# Side-chain changes in a nanobody against a barstar domain protein

The target was a barstar (barnase inhibitor) domain-containing protein from a Flavobacteriales bacterium.

Target sequence: MDSITVMLDGTDVPNLRLFFKEIVKELQFPRYTNNIQTFEEQINDLSWLNGDKVRISISNAKNFLIEEDQQIRKTILGILLAAMENDQASSPILVIVSKD

Starting nanobody sequence: QVQLVESGGGLVQPGGRLRLSCAASGFTGPIKLMQWYRQSPGTERELVAAITMKRGKTDYGDSVKGRFTISRDNAKTTVYLEMNSLKPEDTATYYCSALDADGAYWGRGTQVTVSS

The two are predicted to dock like this:
Amino acid sequence: MDSITVMLDGTDVPNLRLFFKEIVKELQFPRYTNNIQTFEEQINDLSWLNGDKVRISISNAKNFLIEEDQQIRKTILGILLAAMENDQASSPILVIVSKD
Amino acid sequence: QVQLVESGGGLVQPGGRLRLSCAASGFTGPIKLMQWYRQSPGTERELVAAITMKRGKTDYGDSVKGRFTISRDNAKTTVYLEMNSLKPEDTATYYCSALDADGAYWGRGTQVTVSS
Repeated sequence: MDSITVMLDGTDVPNLRLFFKEIVKELQFPRYTNNIQTFEEQINDLSWLNGDKVRISISNAKNFLIEEDQQIRKTILGILLAAMENDQASSPILVIVSKD
Repeated sequence: QVQLVESGGGLVQPGGRLRLSCAASGFTGPIKLMQWYRQSPGTERELVAAITMKRGKTDYGDSVKGRFTISRDNAKTTVYLEMNSLKPEDTATYYCSALDADGAYWGRGTQVTVSS
């Protein structure tokens, strides 16, 4: 029973394109992901991860998605937080925001 | 104004126990997750425990698993950390944190010292 930690340094993911690129790579999303809906479907699925625990750690949060409208940032964070509560997902997910 | 107030820290002997509390107030929307971090001088911050506020899912740092228990009281918007079998290595400042849709918030911390 393993865990996967995705380290998202906010300075490296200032927009949606870079965020999707990193999350798709680290969590091995099986479908092409270039929009919020497709991201949401996959982050709530995770069946390809075989029940591994997923921990997503966001650092330098002030820079996270800083190039996007504030509503977009809230939407992405909201999706991640909702995935933590989703009992239907194959792999449990925990989102952490580091102090700084 | 958002506040997170930790309490329950102190000096305790090895093998002892403590219970930390963190009361949250001033949030305009629902808190989704609360967590405890700790930091000792010269070390990086370490996740101790986390709990989701709706369904109560928990996670623990490897160094405290089996010894510490996180719990929540949604009516008081408060989380607790029961710390058992304390070791000198548990000496640290313990910080409470809460996440909502707008981001993360942190308390001032409470000191726990485990020393004979």

All structures and binding outcomes described here were computed, with no experimental measurements behind them.

## Step 1: Leu33 to Arg and Asp102 to Ser

Binder Leu33 in CDR1, which lay against target Met84, became Arg, and binder Asp102 in CDR3, salt-bridged to target Lys74, became Ser. The predicted binding call for the pair was a large loss, so the starting design remained the template for further changes. The variant could not be placed reliably on the target. A long, charged side chain may have fitted poorly beside the nonpolar methionine, but neither change was tested alone.

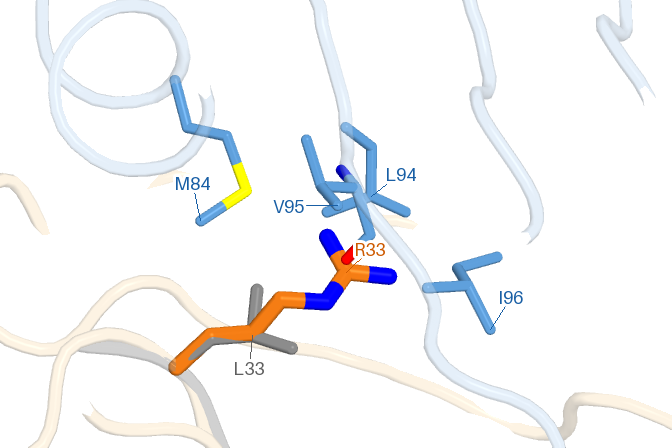
Binder Leu33 to Arg, overlaid on the template's pose, with the old side chain gray, the new one orange, and target Met84, Leu94, Val95 and Ile96 blue. These views use one predicted model apiece and draw its polar contacts as dashes; the text goes by what most predictions agree on, which may be fewer bonds.

## Step 2: Ala101 to Pro

Binder Ala101 in CDR3, which only grazed target Lys74, Leu77 and Leu81, became Pro. The computed effect on binding was favorable, and the variant became the template. Proline rested against Lys74 and Leu81 on the target helix, although CDR2 lost a hydrogen bond and a salt bridge. The rigid ring may have suited the loop's shape in this particular template.

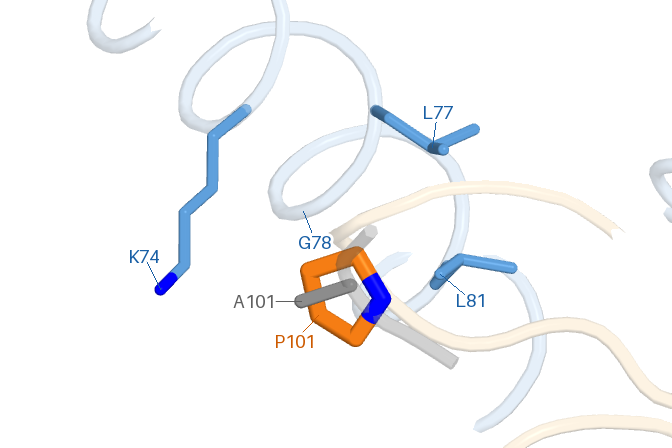
Binder Ala101 to Pro beside target Lys74, Leu77, Gly78 and Leu81.

## Step 3: Asp59 to Asn

Binder Asp59 in CDR2, which formed salt bridges with target Lys53 and Arg55 and touched target Leu94, became Asn. The predicted strength of binding shrank, and the change was dropped. The neutral amide kept the leucine contact but lost the salt bridges, while hydrogen bonds shifted elsewhere. The charge pairing probably mattered in this template.

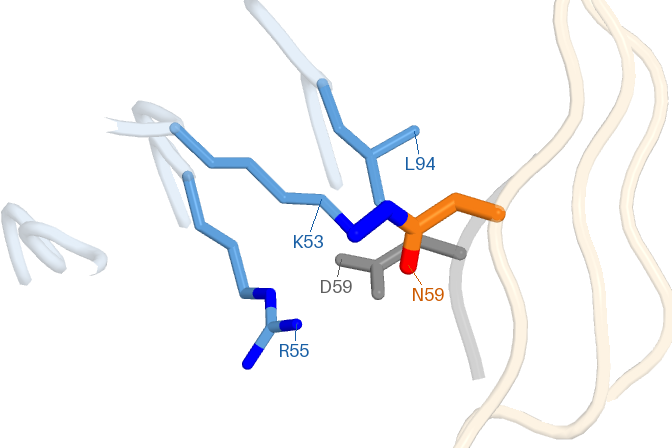
Binder Asp59 to Asn with target Lys53, Arg55 and Leu94.

## Step 4: Arg55 to His and Asp102 to Ile

Binder Arg55 in CDR2, hydrogen-bonded through its backbone to target Glu85 and salt-bridged to target Asp87, became His. Binder Asp102, the partner of target Lys74, became Ile. The computed verdict was a loss, and the template stood. Histidine merely leaned on target Glu85, and isoleucine scarcely reached target Leu77. Both positions had given up a salt bridge, and either or both may have contributed.

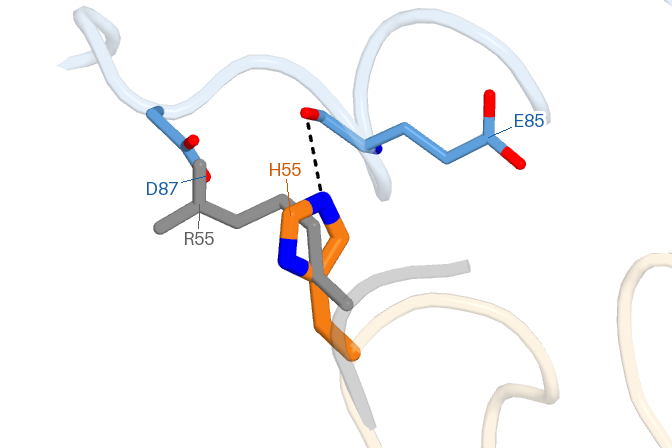
Binder Arg55 to His near target Glu85 and Asp87.

## Step 5: Lys32 to Tyr and Leu99 to Phe

Binder Lys32 in CDR1, which contacted target Leu81, became Tyr, and binder Leu99 in CDR3, which contacted target Leu81 and Val97, became Phe. Once both changes were made, the binder was predicted to grip more loosely than the template, and the pair was discarded. No dependable pose emerged. The aromatic rings may have crowded the area around target Leu81, though this step could not separate their effects.

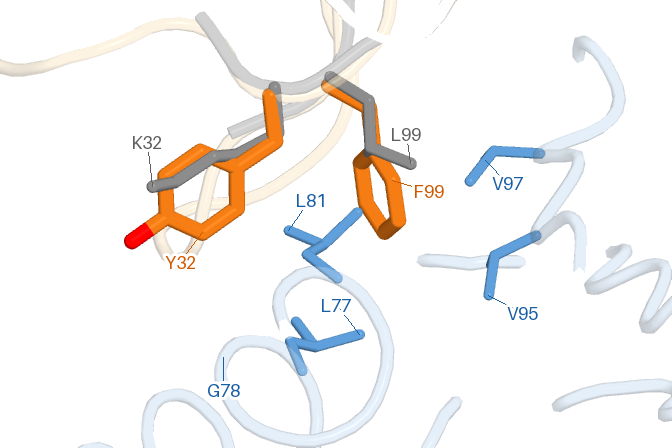
Binder Leu99 to Phe and Lys32 to Tyr with target Leu77, Gly78, Leu81, Val95 and Val97.

## Step 6: Arg55 to Asn

Binder Arg55, which engaged target Glu85 and Asp87, became Asn. With this change, modelled binding came out about equal to that of the template, which was retained. Asparagine hydrogen-bonded to target Asp87, and binder Lys32 gained a salt bridge to target Glu85. These polar contacts may have made up for those of the arginine.

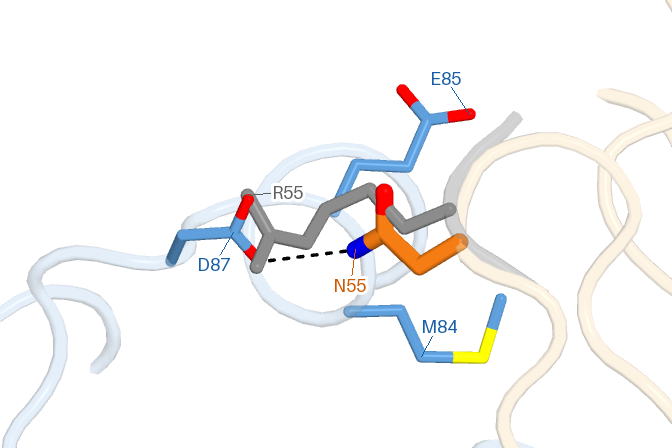
Binder Arg55 to Asn beside target Met84, Glu85 and Asp87.

## Step 7: Pro101 to Leu

Binder Pro101, seated against target Lys74 and Leu81, became Leu. The predicted binding call was essentially no change, and proline stayed. Leucine only skimmed the target helix, but CDR2 recovered the hydrogen bond and salt bridge lost in step 2, possibly offsetting the lighter packing.

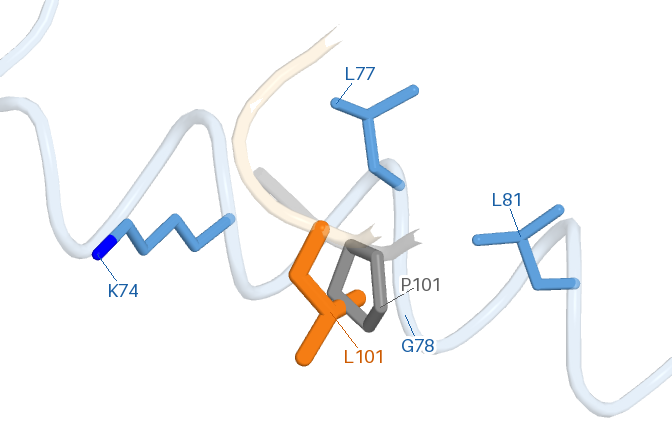
Binder Pro101 to Leu with target Lys74, Leu77, Gly78 and Leu81.

## Step 8: Leu99 to Phe

Binder Leu99, in contact with target Leu81 and Val97, became Phe, this time alone. The computed effect on binding was detrimental, so leucine was kept. Phenylalanine preserved those contacts and also reached target Leu77, so the contacts did not explain the loss. The flat, rigid ring may have matched this nonpolar patch between helix and strand less well than leucine did.

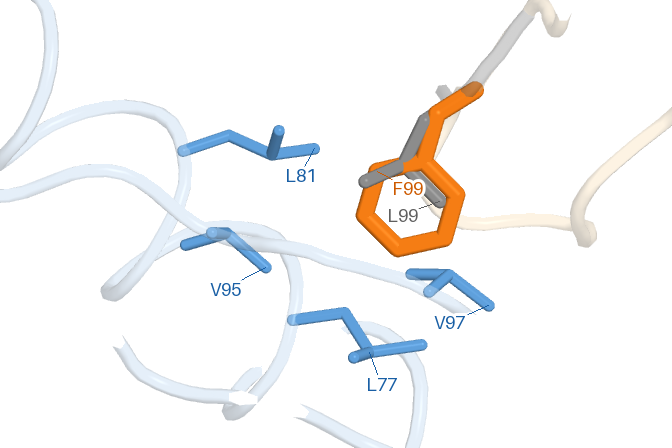
Binder Leu99 to Phe among target Leu77, Leu81, Val95 and Val97.

## Step 9: Leu33 to Ser

Binder Leu33, which in this template touched target Met84 and Leu94, became Ser. The predicted strength of binding grew greatly, and the variant became the template. Serine itself hardly met target Met84. However, binder Gln35 and Arg55 gained hydrogen bonds to the backbone of target Val95 and Glu85, respectively, and binder Lys57 exchanged a hydrogen bond to target Met84 for a salt bridge with target Asp87. A smaller residue probably let its neighbors settle onto the target, which would also fit the loss seen with bulky arginine in step 1.

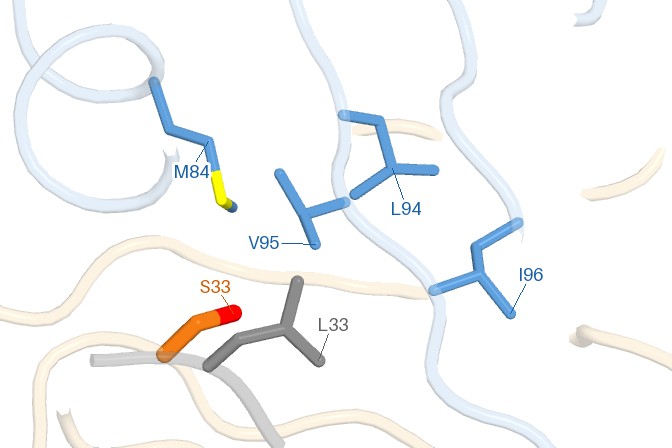
Binder Leu33 to Ser with target Met84, Leu94, Val95 and Ile96.

## Step 10: Pro101 to Trp

Binder Pro101, now lying against target Lys74, Gly78 and Leu81, became Trp. The computed verdict was a heavy loss, and the template was unchanged. The complex could not be modelled with confidence. Leucine had been tolerated here, but the much larger indole probably found no room against the helix.

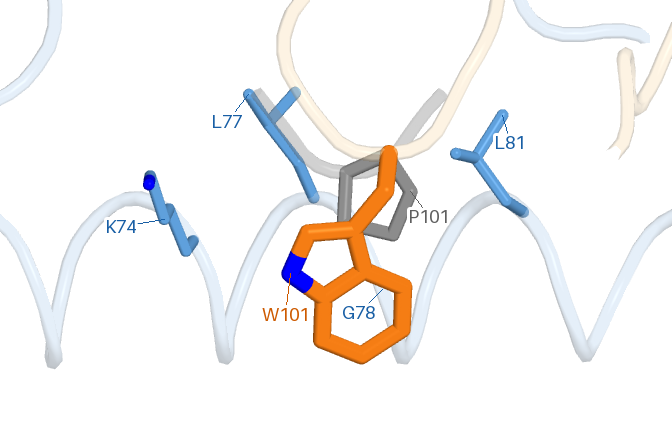
Binder Pro101 to Trp near target Lys74, Leu77, Gly78 and Leu81.

## Step 11: Lys32 to Tyr and Arg55 to Lys

Binder Lys32, which touched target Leu81, became Tyr, and binder Arg55, bonded to target Glu85 and Asp87, became Lys. Once these changes were made, the binder was expected to grip more tightly than the template, and both were carried forward. Tyrosine covered target Ala82 as well as Leu81, while lysine reproduced the arginine's contacts, salt bridge included. Broader packing on the helix was a plausible reason, although neither change was isolated.

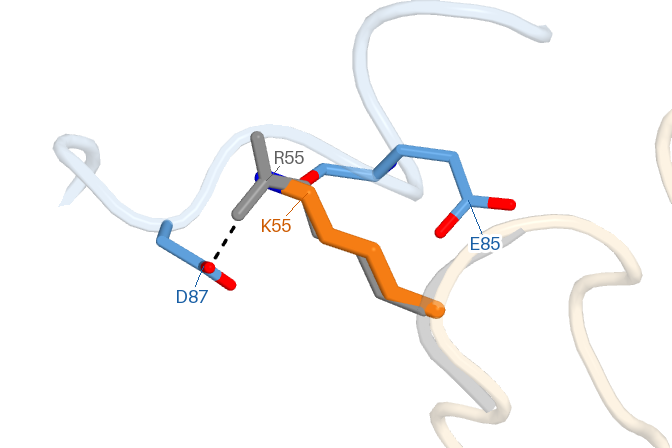
Binder Arg55 to Lys with target Glu85 and Asp87.

## Step 12: Asp59 to Asn and Asp102 to Ser

Binder Asp59, salt-bridged to target Lys53 and Arg55, became Asn, and binder Asp102, salt-bridged to target Lys74, became Ser. With this pair, predicted binding came out stronger than for the template, and both changes were adopted. The salt bridges disappeared, leaving asparagine against target Leu94 and the serine's backbone still hydrogen-bonded to target Arg73. Binder Arg45 also lost its close approach to the like-charged target Lys99, which may have eased repulsion. Asp59 to Asn alone had been unfavorable in step 3, so the serine or the altered template may have made the difference; the contacts did not settle which.

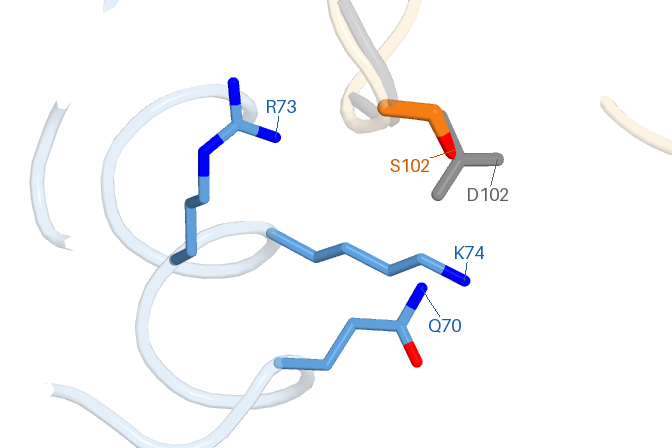
Binder Asp102 to Ser beside target Gln70, Arg73 and Lys74.

## Step 13: Pro101 to Ala

Binder Pro101, which contacted target Lys74 and Gly78, was returned to Ala. The predicted binding call was no appreciable change, and the template kept proline. Alanine held only the contact with target Lys74. The advantage of proline in step 2 therefore seemed to depend on the surrounding sequence.

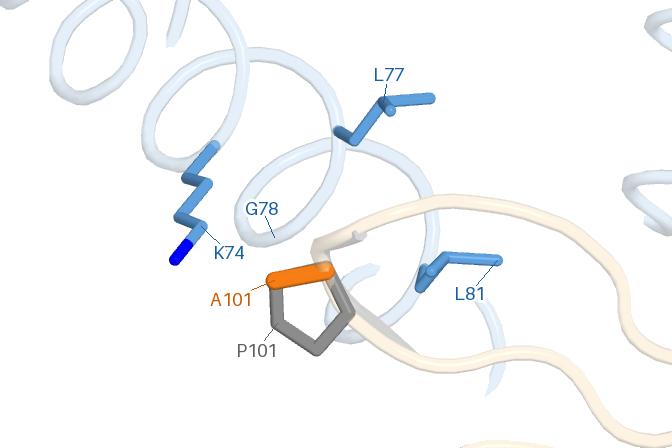
Binder Pro101 to Ala with target Lys74, Leu77, Gly78 and Leu81.

## Step 14: Asp100 to Tyr and Ala104 to Ile

In the binder's CDR3, Asp100, which just brushed target Leu81, became Tyr, and Ala104, which sat against target Val97, became Ile. The computed effect on binding was strongly detrimental, and neither change was kept. The new side chains found no new partners. Binder Tyr37 gained a hydrogen bond to the target backbone, but binder Ser102 lost its bond to target Arg73, and binder Lys54 and Trp106 lost some packing. Added bulk at either position may have shifted the binder on the target.

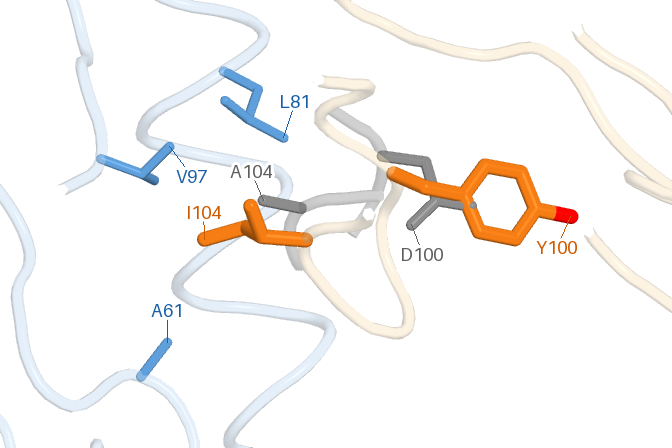
Binder Ala104 to Ile and Asp100 to Tyr with target Ala61, Leu81 and Val97.

## Step 15: Thr52 to Asn and Ala104 to Lys

Binder Thr52 in CDR2, which lay against target Met84 and Glu85 and hydrogen-bonded to the latter, became Asn. Binder Ala104, next to target Val97, became Lys. The predicted strength of binding shrank sharply, and the template stood. Without a trustworthy pose, no contacts were available to explain the loss or assign it to either change.

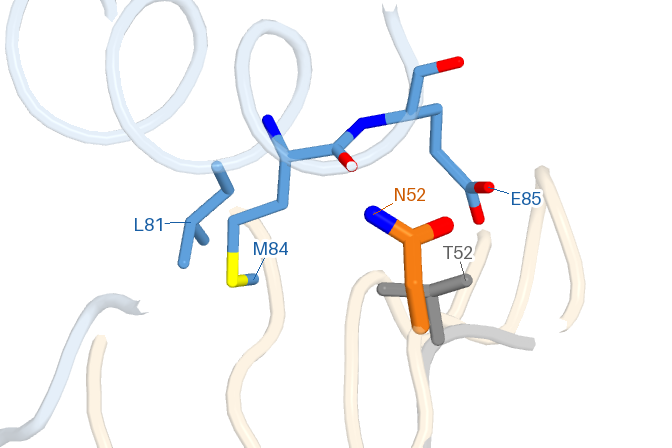
Binder Thr52 to Asn, overlaid on the template's pose, with target Leu81, Met84 and Glu85.

## Step 16: Thr52 to Asn

Binder Thr52, the hydrogen-bond partner of target Glu85, became Asn on its own. The computed verdict was a large loss, so threonine stayed. Asparagine bonded to the backbone of target Met84 instead. Binder Lys55 and Lys57 lost their packing against target Glu85, and the latter also lost its salt bridge to target Asp87. Threonine's short hydroxyl side chain probably held CDR2 in register in a way the longer amide could not.

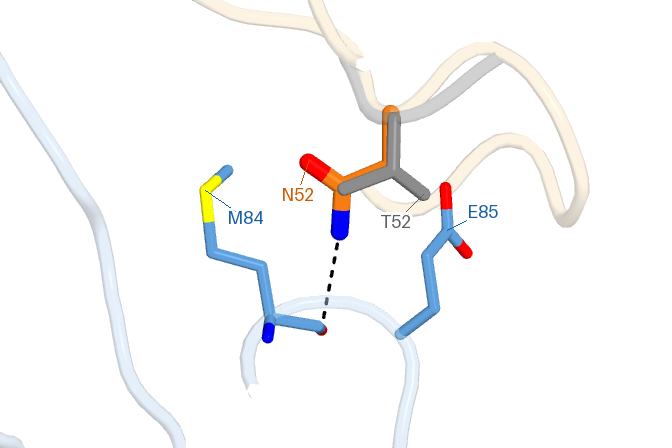
Binder Thr52 to Asn beside target Met84 and Glu85.

## Step 17: Ala104 to Thr

Binder Ala104, whose methyl group met target Val97, became Thr. Once this change was made, the binder was predicted to grip far more loosely than the template, and alanine was retained. No reliable pose was obtained. The site probably had little room beyond a methyl group, consistent with the losses for the pairs containing isoleucine or lysine here.

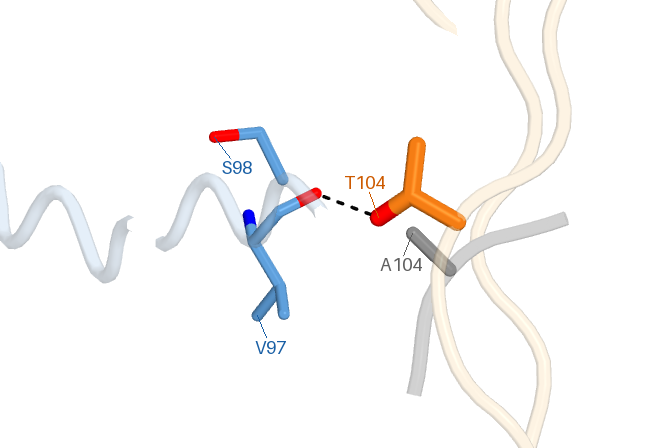
Binder Ala104 to Thr with target Val97 and Ser98.

## The final design

The best design was the template established in step 12. It carried Lys32 to Tyr, Leu33 to Ser, Arg55 to Lys, Asp59 to Asn, Ala101 to Pro and Asp102 to Ser. Its predicted binding was far better than that of the starting nanobody, and its interface was modelled with confidence.

Final sequence: QVQLVESGGGLVQPGGRLRLSCAASGFTGPIYSMQWYRQSPGTERELVAAITMKKGKTNYGDSVKGRFTISRDNAKTTVYLEMNSLKPEDTATYYCSALDPSGAYWGRGTQVTVSS

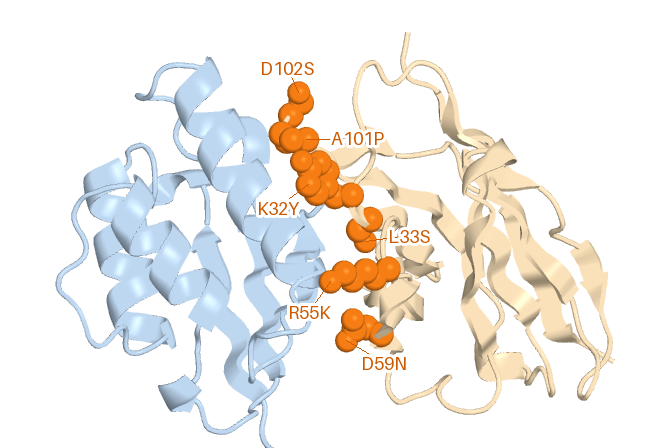
The whole final complex, with the target pale blue, the binder pale orange and the side chains that differ from the start as orange spheres.

## What the predictions favored

At target Glu85 and Asp87, the predictions favored a CDR2 with Thr52 as a hydrogen-bonding anchor and positive side chains at binder positions 55 and 57, although Asn was tolerated at 55. Along the target helix, they favored a binder with Tyr32 over target Leu81 and Ala82, Leu99 spanning target Leu81 and Val97, and a small or medium nonpolar residue at position 101. Binder Gln35, Tyr37, Leu47 and Trp106 contacted the target stretch from Val95 to Lys99 but were never varied.

Small side chains were favored at binder positions 33 and 104, with Ser33 giving the largest predicted gain. Neutral Asn59 and Ser102 were favored as a pair in the later template, so not every salt bridge was worth keeping. The single binder changes to avoid were Asn at 52, Phe at 99, Trp at 101, Thr at 104 and, in an early template, Asn at 59. Arg at 33, His at 55, Tyr at 100, Ile at 102, and Ile or Lys at 104 appeared only in unfavorable pairs, which left their individual costs uncertain.